The target is a PTS EIIB type-3 domain-containing protein from Chloroflexota.

Target sequence: MIRVLIVCSWGMSTSLLVESMLEAAAARNYTLSVEALSAGEYMDRLDECDVVLIAPQIRHLRKSIEKLAQEAGKPVALIEPFHYATMNGEAVLEQVLLLLQETQEGQAQP

Starting minibinder: SPRRRRVMAVAAQIRAVQIEAMERSARARPSERDRIMEETRREFSRIVRANPDPEVAQYAEGKTLVIEAYVEQLEEKEAAAN

Predicted complex (target, then binder):
């Protein structure tokens, strides 16, 4: 199971994106959990996820979210604004998969 | 409900304006992007005034922020290219 946490400002756009991501994951036989939380909610939930994504509307908080996620050992990225705008869950899922690959490569031990 | 249908229809209108603005900005010279953004803000303002539901105003503001994020990304990539 891949557990994704999206830090966002709330709205229809994030909900539609989450649905699109879940559909893309099912089509590729990934078990995916996606939860969207506000900037005031996410800090207590970092241990419950594998990947953190940042919605473009709150990019002004990017540095603080990245610091906390890094301290918790979690890969983090800003959702590509075009993929967010178009609700392209397949493309955002690919962002997640690349982040996980990069984390595994960086942590690989013989 | 009639209100939900109206809000959903207006949200689709705003999203179409947003996507067009992002595509125009990608094709435009950097010097034209401020003008594209100003035109887009005026269009959002027109839609919000015609549809004074608070959800419409909140939605338009969110889409403005997404366009801004996209333009910043374009400019970062262009600066990194050399």

All structures and binding changes here are computed predictions, not measurements.

## Variant 1

Does I19→K/L65→Q leave predicted binding better or worse than in the starting design, our first reference?

Result: Worse. The binder's I19, in helix 1, only grazes target A85 and T86, while L65, in helix 3, rests against target Q57 and makes a backbone hydrogen bond to R59. The variant has no reliable placement on the target, perhaps because both edits give up nonpolar surface.

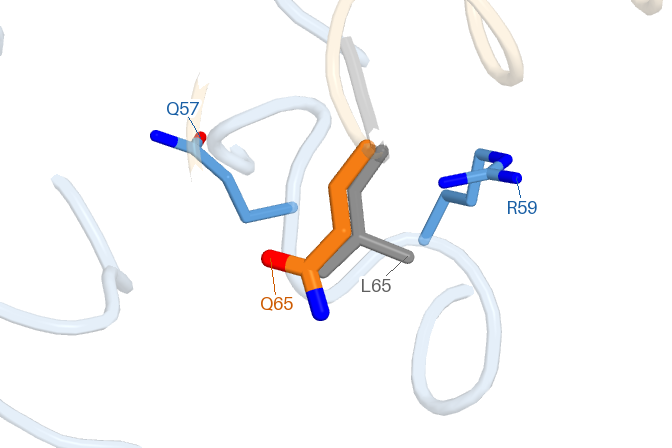
Binder edit L65→Q near target Q57 and R59, with the old side chain gray, the new one orange and target residues blue. The close-ups each come from a single predicted structure, whose polar contacts are dashed; the text counts only contacts that most of the models share.

## Variant 2

What does M22→I/Y70→R do to the predicted strength of the complex?

Result: Weakens it greatly. The binder's M22 (helix 1) lies against target F82 and A85, and Y70 (helix 3) against P81 and F82. No dependable arrangement emerges after the edits. This hydrophobic patch may suit neither a branched isoleucine nor a charged arginine.

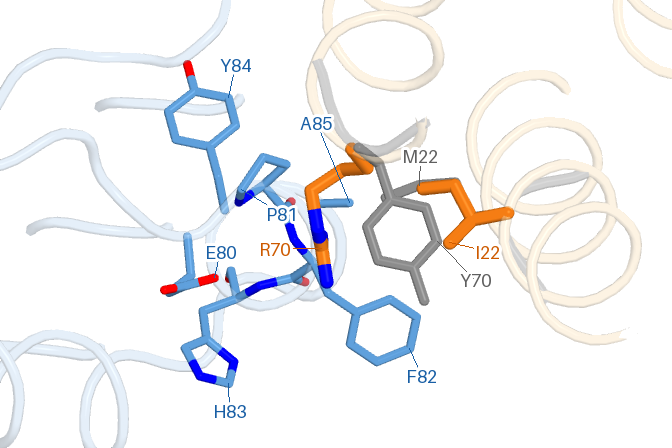
M22→I/Y70→R laid onto the reference's pose, near target P81, F82 and A85.

## Variant 3

Is E68→D/E72→A expected to enhance or reduce affinity?

Result: Expected to reduce it. Both helix 3 glutamates form salt bridges with target R59. The shorter D68 holds no lasting contact, A72 only brushes R59, and the binder's L65 loses its backbone hydrogen bond. Binder E76 picks up a bridge to R59, apparently too little to compensate.

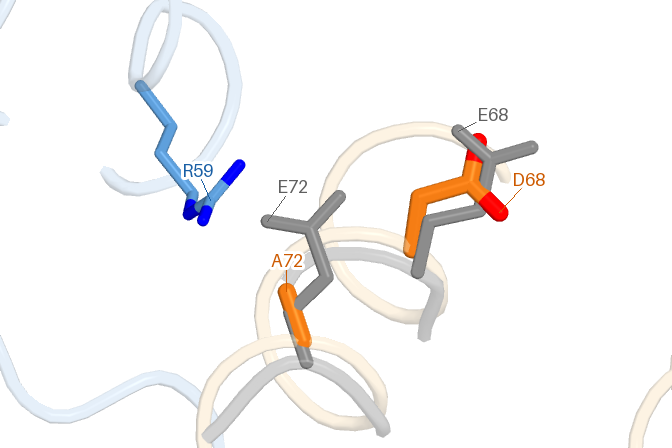
E68→D/E72→A beside target R59.

## Variant 4

Would the Q58→M/V66→I variant be predicted to bind more weakly or more strongly than the reference?

Result: More weakly, most likely. In helix 3, Q58 hardly reaches target W10, but V66 nestles against target Q57, P81 and Y84. The variant's position is uncertain; isoleucine's extra carbon may disturb a close fit.

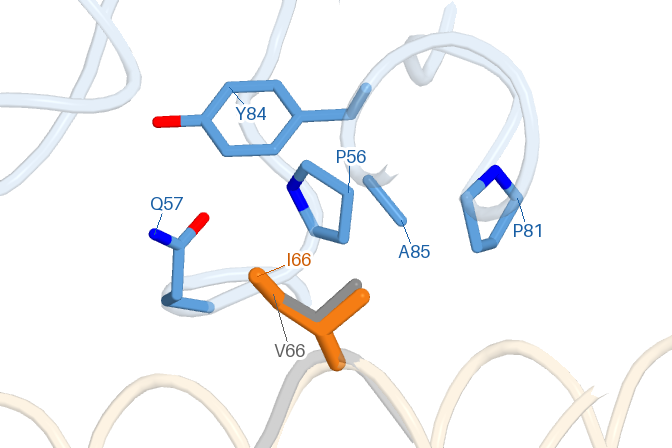
V66→I among target Q57, P81 and Y84.

## Variant 5

Is modelled binding better or worse with M22→G/G62→A?

Result: Far worse, with no trustworthy binding geometry. Glycine removes the side chain covering target F82 and A85, and it can destabilize a helix. That seems the likelier cause, since the binder's G62, in helix 3, only skims target Q57.

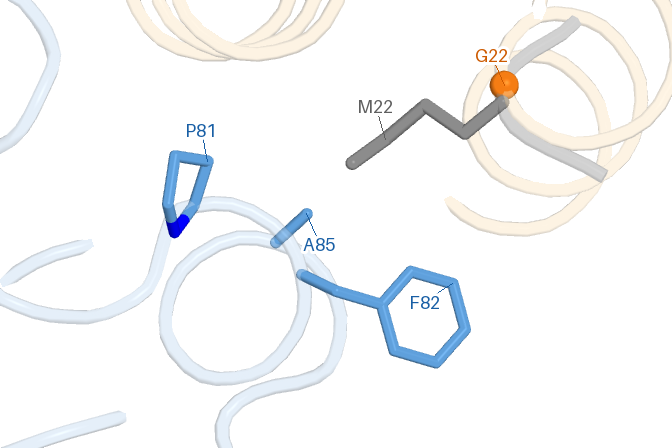
M22→G facing target P81, F82 and A85.

## Variant 6

How does E23→R/V66→A/Y70→R change the predicted strength of the complex?

Result: Weakens it sharply, and the binder finds no clear position. E23, in helix 1, is marginal to target F82, but V66 and Y70 together cover target P81, F82 and Y84. Shrinking one and charging the other plausibly undermines that hydrophobic contact.

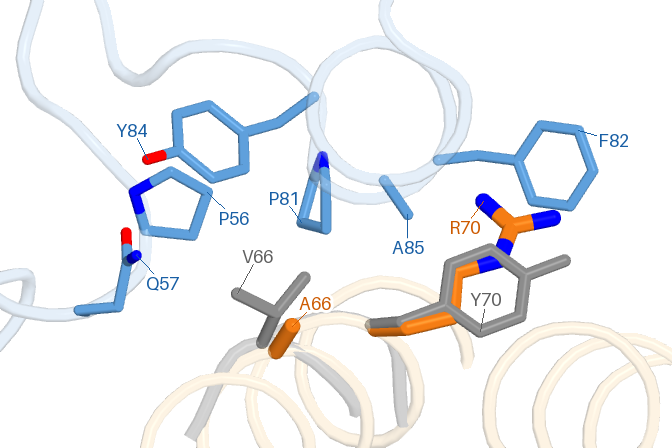
V66→A/Y70→R laid onto the reference's pose, near target P81, F82 and Y84.

## Variant 7

Should we expect M22→S/A69→F/Y70→K to raise or lower affinity?

Result: Expected to lower it greatly. The binder's small A69, in helix 3, fits against target P56, R59 and P81, where phenylalanine probably lacks room. Serine and lysine also replace the groups covering target F82 with polar ones. No convincing complex forms in the prediction.

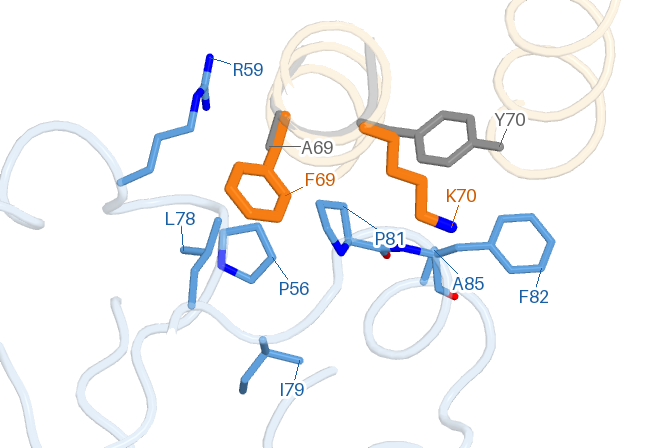
A69→F/Y70→K laid onto the reference's pose, near target P56, R59, P81 and F82.

## Variant 8

Would A26→G/G62→E give weaker or stronger predicted binding?

Result: Stronger, most likely. Position 26, in helix 1, has no stable target contact before or after. Where G62 only skimmed target Q57, E62 lies against it and hydrogen-bonds to S13, Q57 and Y84, suggesting that this polar site welcomes a hydrogen-bond acceptor. Binder E23 also settles onto target F82, although V66 loses Q57 and E68 loses its salt bridge. This variant becomes the reference.

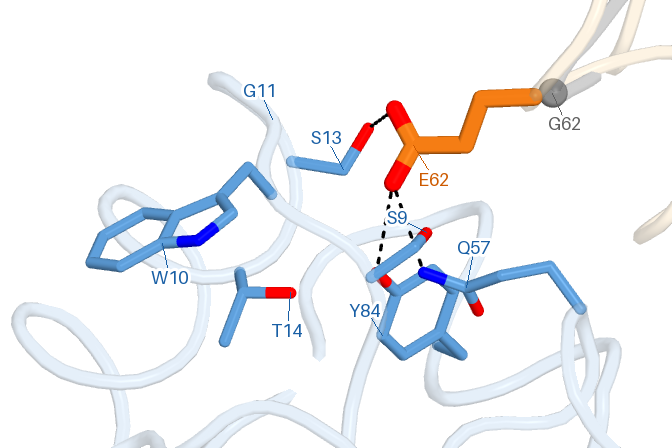
G62→E among target S13, Q57 and Y84.

## Variant 9

Does E68→T/A69→G/E72→N leave the binder better or worse at binding in the prediction?

Result: Far worse, without a reliable placement. E68 now only grazes target R59, but E72 still forms a salt bridge to it. The edits remove both charges and the methyl group that A69 sets against target P56 and P81, probably costing both attraction and fit.

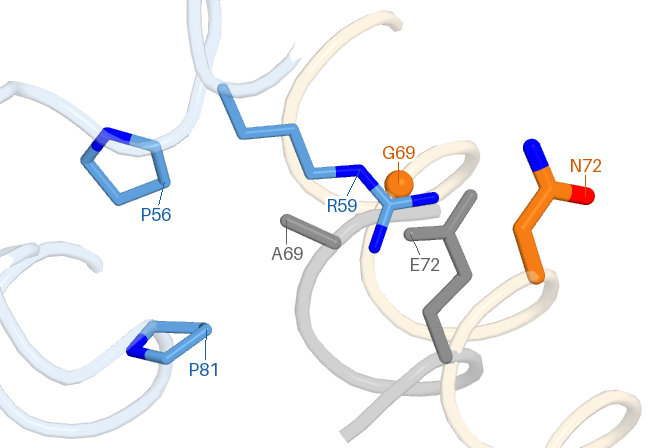
A69→G/E72→N near target P56, R59 and P81.

## Variant 10

What does E23→I/A69→D do to the modelled complex's strength?

Result: Weakens it severely. The binder's E23 leans on target F82, and A69 sits against target P56, R59 and P81. The new arrangement is unresolved. Despite the nearby arginine, aspartate may be too large and too polar to lodge between the prolines.

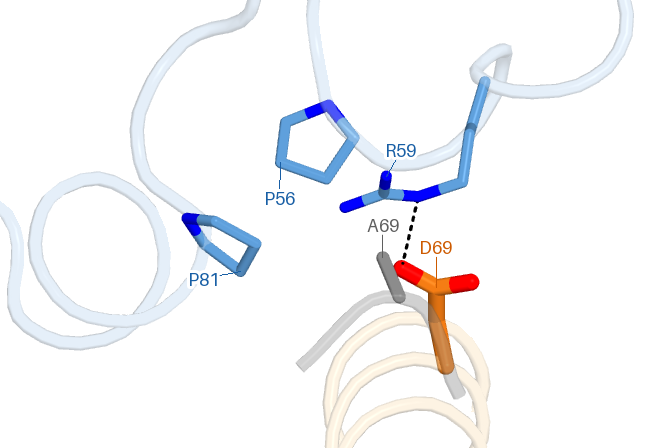
A69→D facing target P56, R59 and P81.

## Variant 11

Is V7→E/E62→Y/L65→N expected to be affinity-enhancing or affinity-reducing?

Result: Expected to be strongly reducing, with no dependable geometry. V7, in helix 1, scarcely meets target M12. The other edits seem more consequential: bulky tyrosine is unlikely to reproduce E62's hydrogen bonds to target S13, Q57 and Y84, and asparagine offers Q57 less surface than leucine.

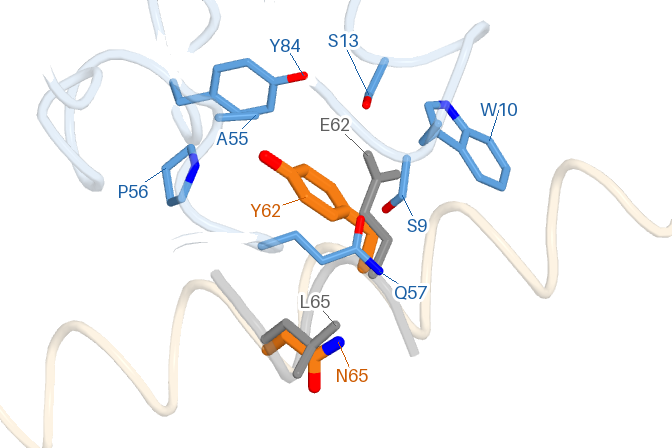
E62→Y/L65→N near target S13, Q57 and Y84.

## Variant 12

Would M8→I/A69→D/Q73→V bind more weakly or more strongly, as modelled?

Result: Much more weakly, and where it sits is unclear. M8, in helix 1, just brushes target M12. Q73, in helix 3, touches target P81 and makes a hydrogen bond to E80 that valine's side chain cannot supply. Aspartate at 69 again accompanies a large loss.

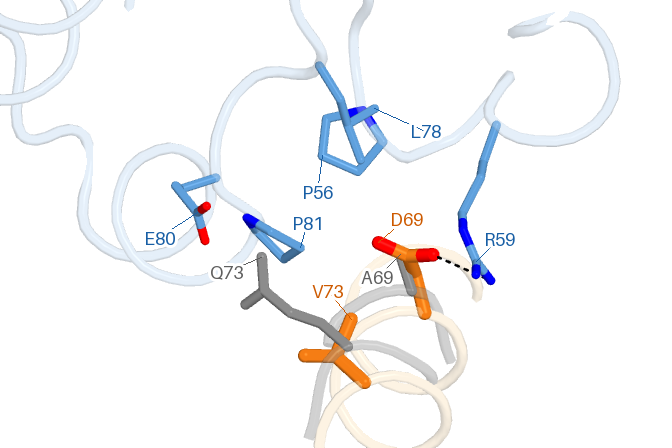
A69→D/Q73→V near target P56, R59, E80 and P81.

## Variant 13

Is predicted binding better or worse with Q18→M/K77→R?

Result: Better. In helix 1, M18 keeps Q18's contact with target A85, offering its methyl group a less polar partner. In helix 3, K77 hardly reaches target E80, whereas R77 forms a salt bridge with it. Either edit or both may help, and both enter the reference.

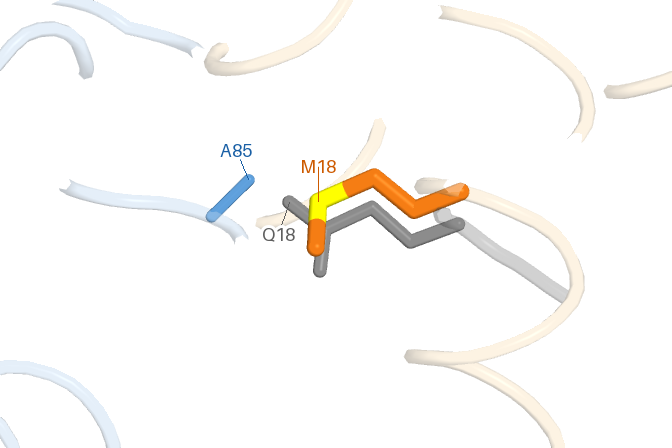
Q18→M beside target A85.

## Variant 14

What effect does A69→I/R77→L have on the predicted strength of the complex?

Result: Weakens it greatly, leaving no credible placement. Leucine cannot keep R77's salt bridge to target E80, and isoleucine probably crowds target P56, R59 and P81. Being hydrophobic does not appear sufficient at binder position 69.

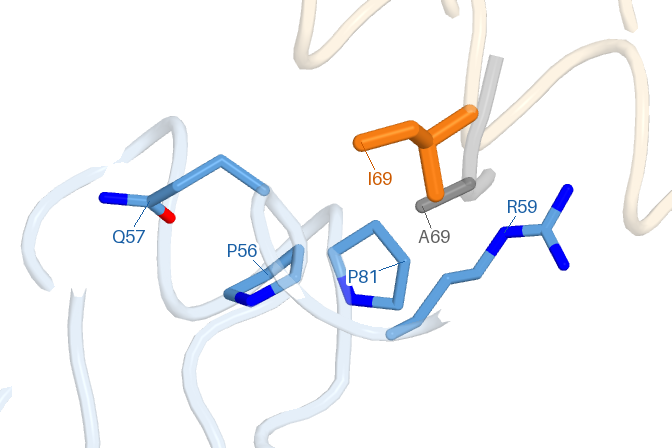
A69→I among target P56, R59 and P81.

## Variant 15

Is A69→R/Q73→N expected to increase or decrease affinity?

Result: Expected to decrease it steeply. Arginine brings bulk and a like charge to the site beside target R59, while asparagine may fall short of Q73's hydrogen bond to target E80. The prediction settles on no firm arrangement.

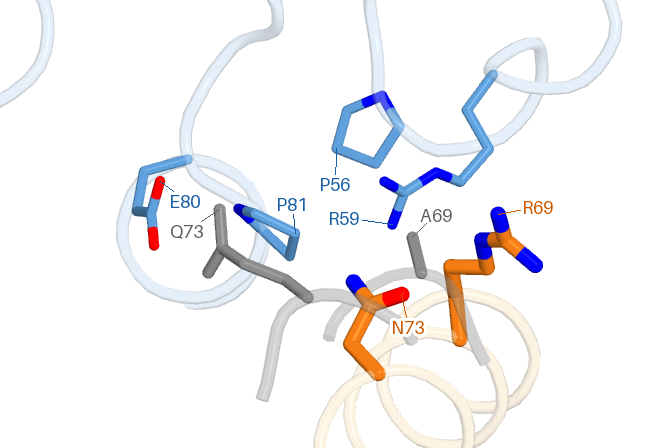
A69→R/Q73→N near target P56, R59, E80 and P81.

## Variant 16

Would A69→T/Q73→I be modelled as a weaker or a stronger binder?

Result: Much weaker, most likely. T69 still meets target P56 and R59, even hydrogen-bonding to P56's backbone, but loses P81. I73 keeps contact with target P81 but gives up the bond to E80, and binder L65 loses its backbone bond to R59. Even modest extra bulk at 69 may shift the helix.

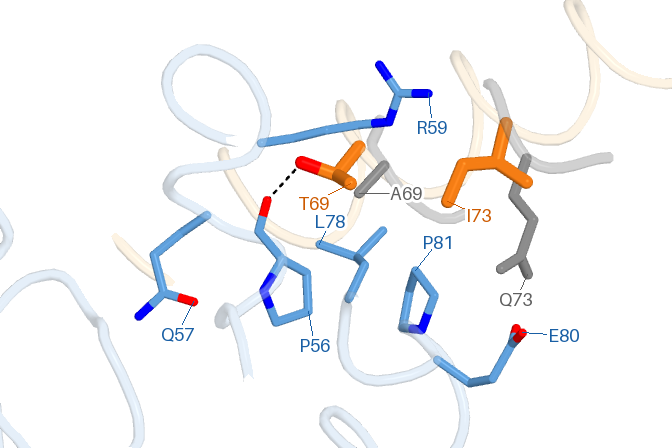
A69→T/Q73→I near target P56, R59, E80 and P81.

## Variant 17

Does R15→Q/K63→A/Y70→H make computed binding better or worse?

Result: Better. In helix 1, Q15 trades R15's contact with target M87 for a hydrogen bond to A85's backbone. In helix 3, A63 drops K63's bond to target S13, and H70 keeps P81 but releases F82. Binder I19 now rests on target F82 and A85, and V66 gains P81 as Q73 loses it. The smaller side chains may let the helices settle more snugly. All three edits join the reference.

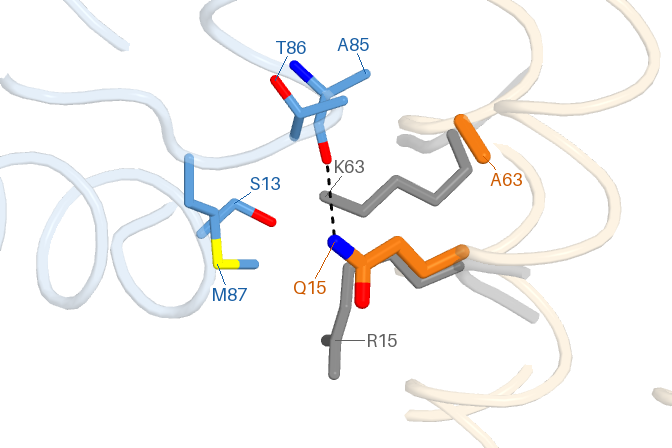
R15→Q/K63→A near target S13, A85 and M87.

## Variant 18

How does E23→M/V66→F affect the complex's predicted strength?

Result: Weakens it. M23 only grazes target F82, which E23 lay against. F66 keeps target Y84 and reaches S13, P56 and Q57, but leaves P81. Binder E62 gains a bond to S13 and Q73 regains P81, yet Q73 loses its bond to E80 and I19 loses A85. The large ring may be pushing the binder out of its preferred fit.

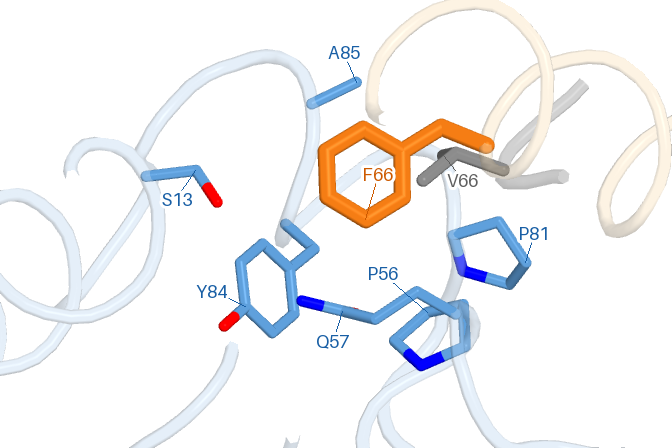
V66→F among target S13, P56, Q57, P81 and Y84.

## Variant 19

Is Y59→M/L65→Y expected to enhance affinity or reduce it?

Result: Expected to reduce it. Binder position 59, in helix 3, stays peripheral, brushing target M12 instead of S13. Y65 still lies against target Q57 but lacks the backbone bond to R59, hinting at a displaced helix. Binder V66 gains target P56 and Q73 gains P81, while E23 loses F82 and Q73 loses its bond to E80.

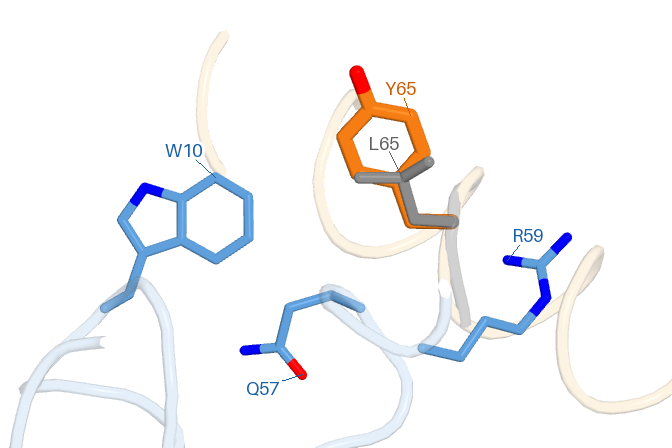
L65→Y near target W10, Q57 and R59.

## What the target wants

The best design is variant 17, carrying R15→Q/Q18→M/A26→G/G62→E/K63→A/Y70→H/K77→R. It is predicted to bind far better than the start, with a confidently modelled interface.

Final sequence: SPRRRRVMAVAAQIQAVMIEAMERSGRARPSERDRIMEETRREFSRIVRANPDPEVAQYAEEATLVIEAHVEQLEEREAAAN

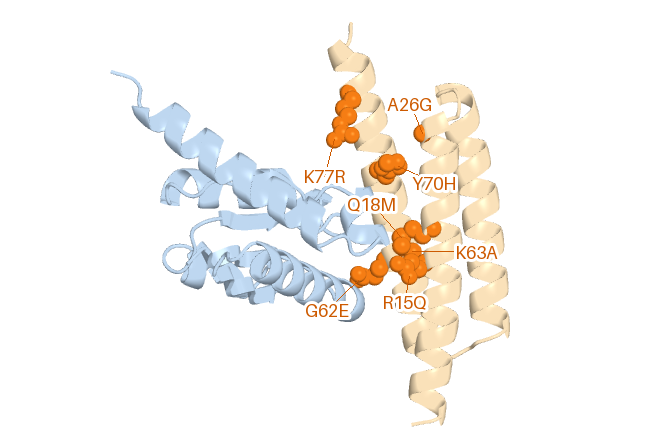
The final complex, with the target pale blue, the binder pale orange and side chains that differ from the start as orange spheres.

The predictions favor a binder that covers the target's P81, F82, Y84 and A85 with closely fitting, mostly nonpolar groups: M18, I19 and M22 from helix 1, and V66 and H70 from helix 3. Alanine appears best at binder position 69, against target P56, R59 and P81, and leucine at 65, against Q57.

Around this core, they favor long acidic side chains at binder positions 68 and 72 for target R59, and glutamines at 73 and 15 to hydrogen-bond with target E80 and the A85 backbone. Binder E62 and R77 each arrive with a predicted gain, though their polar contacts are not among the final model's main ones.

Because every variant combines edits, the individual lessons remain inferences. The predictions argue against replacing the binder's A69 or M22, resizing V66, exchanging L65 for a polar or aromatic residue, placing arginine or lysine at 70, and shortening or neutralizing the glutamates that face target R59.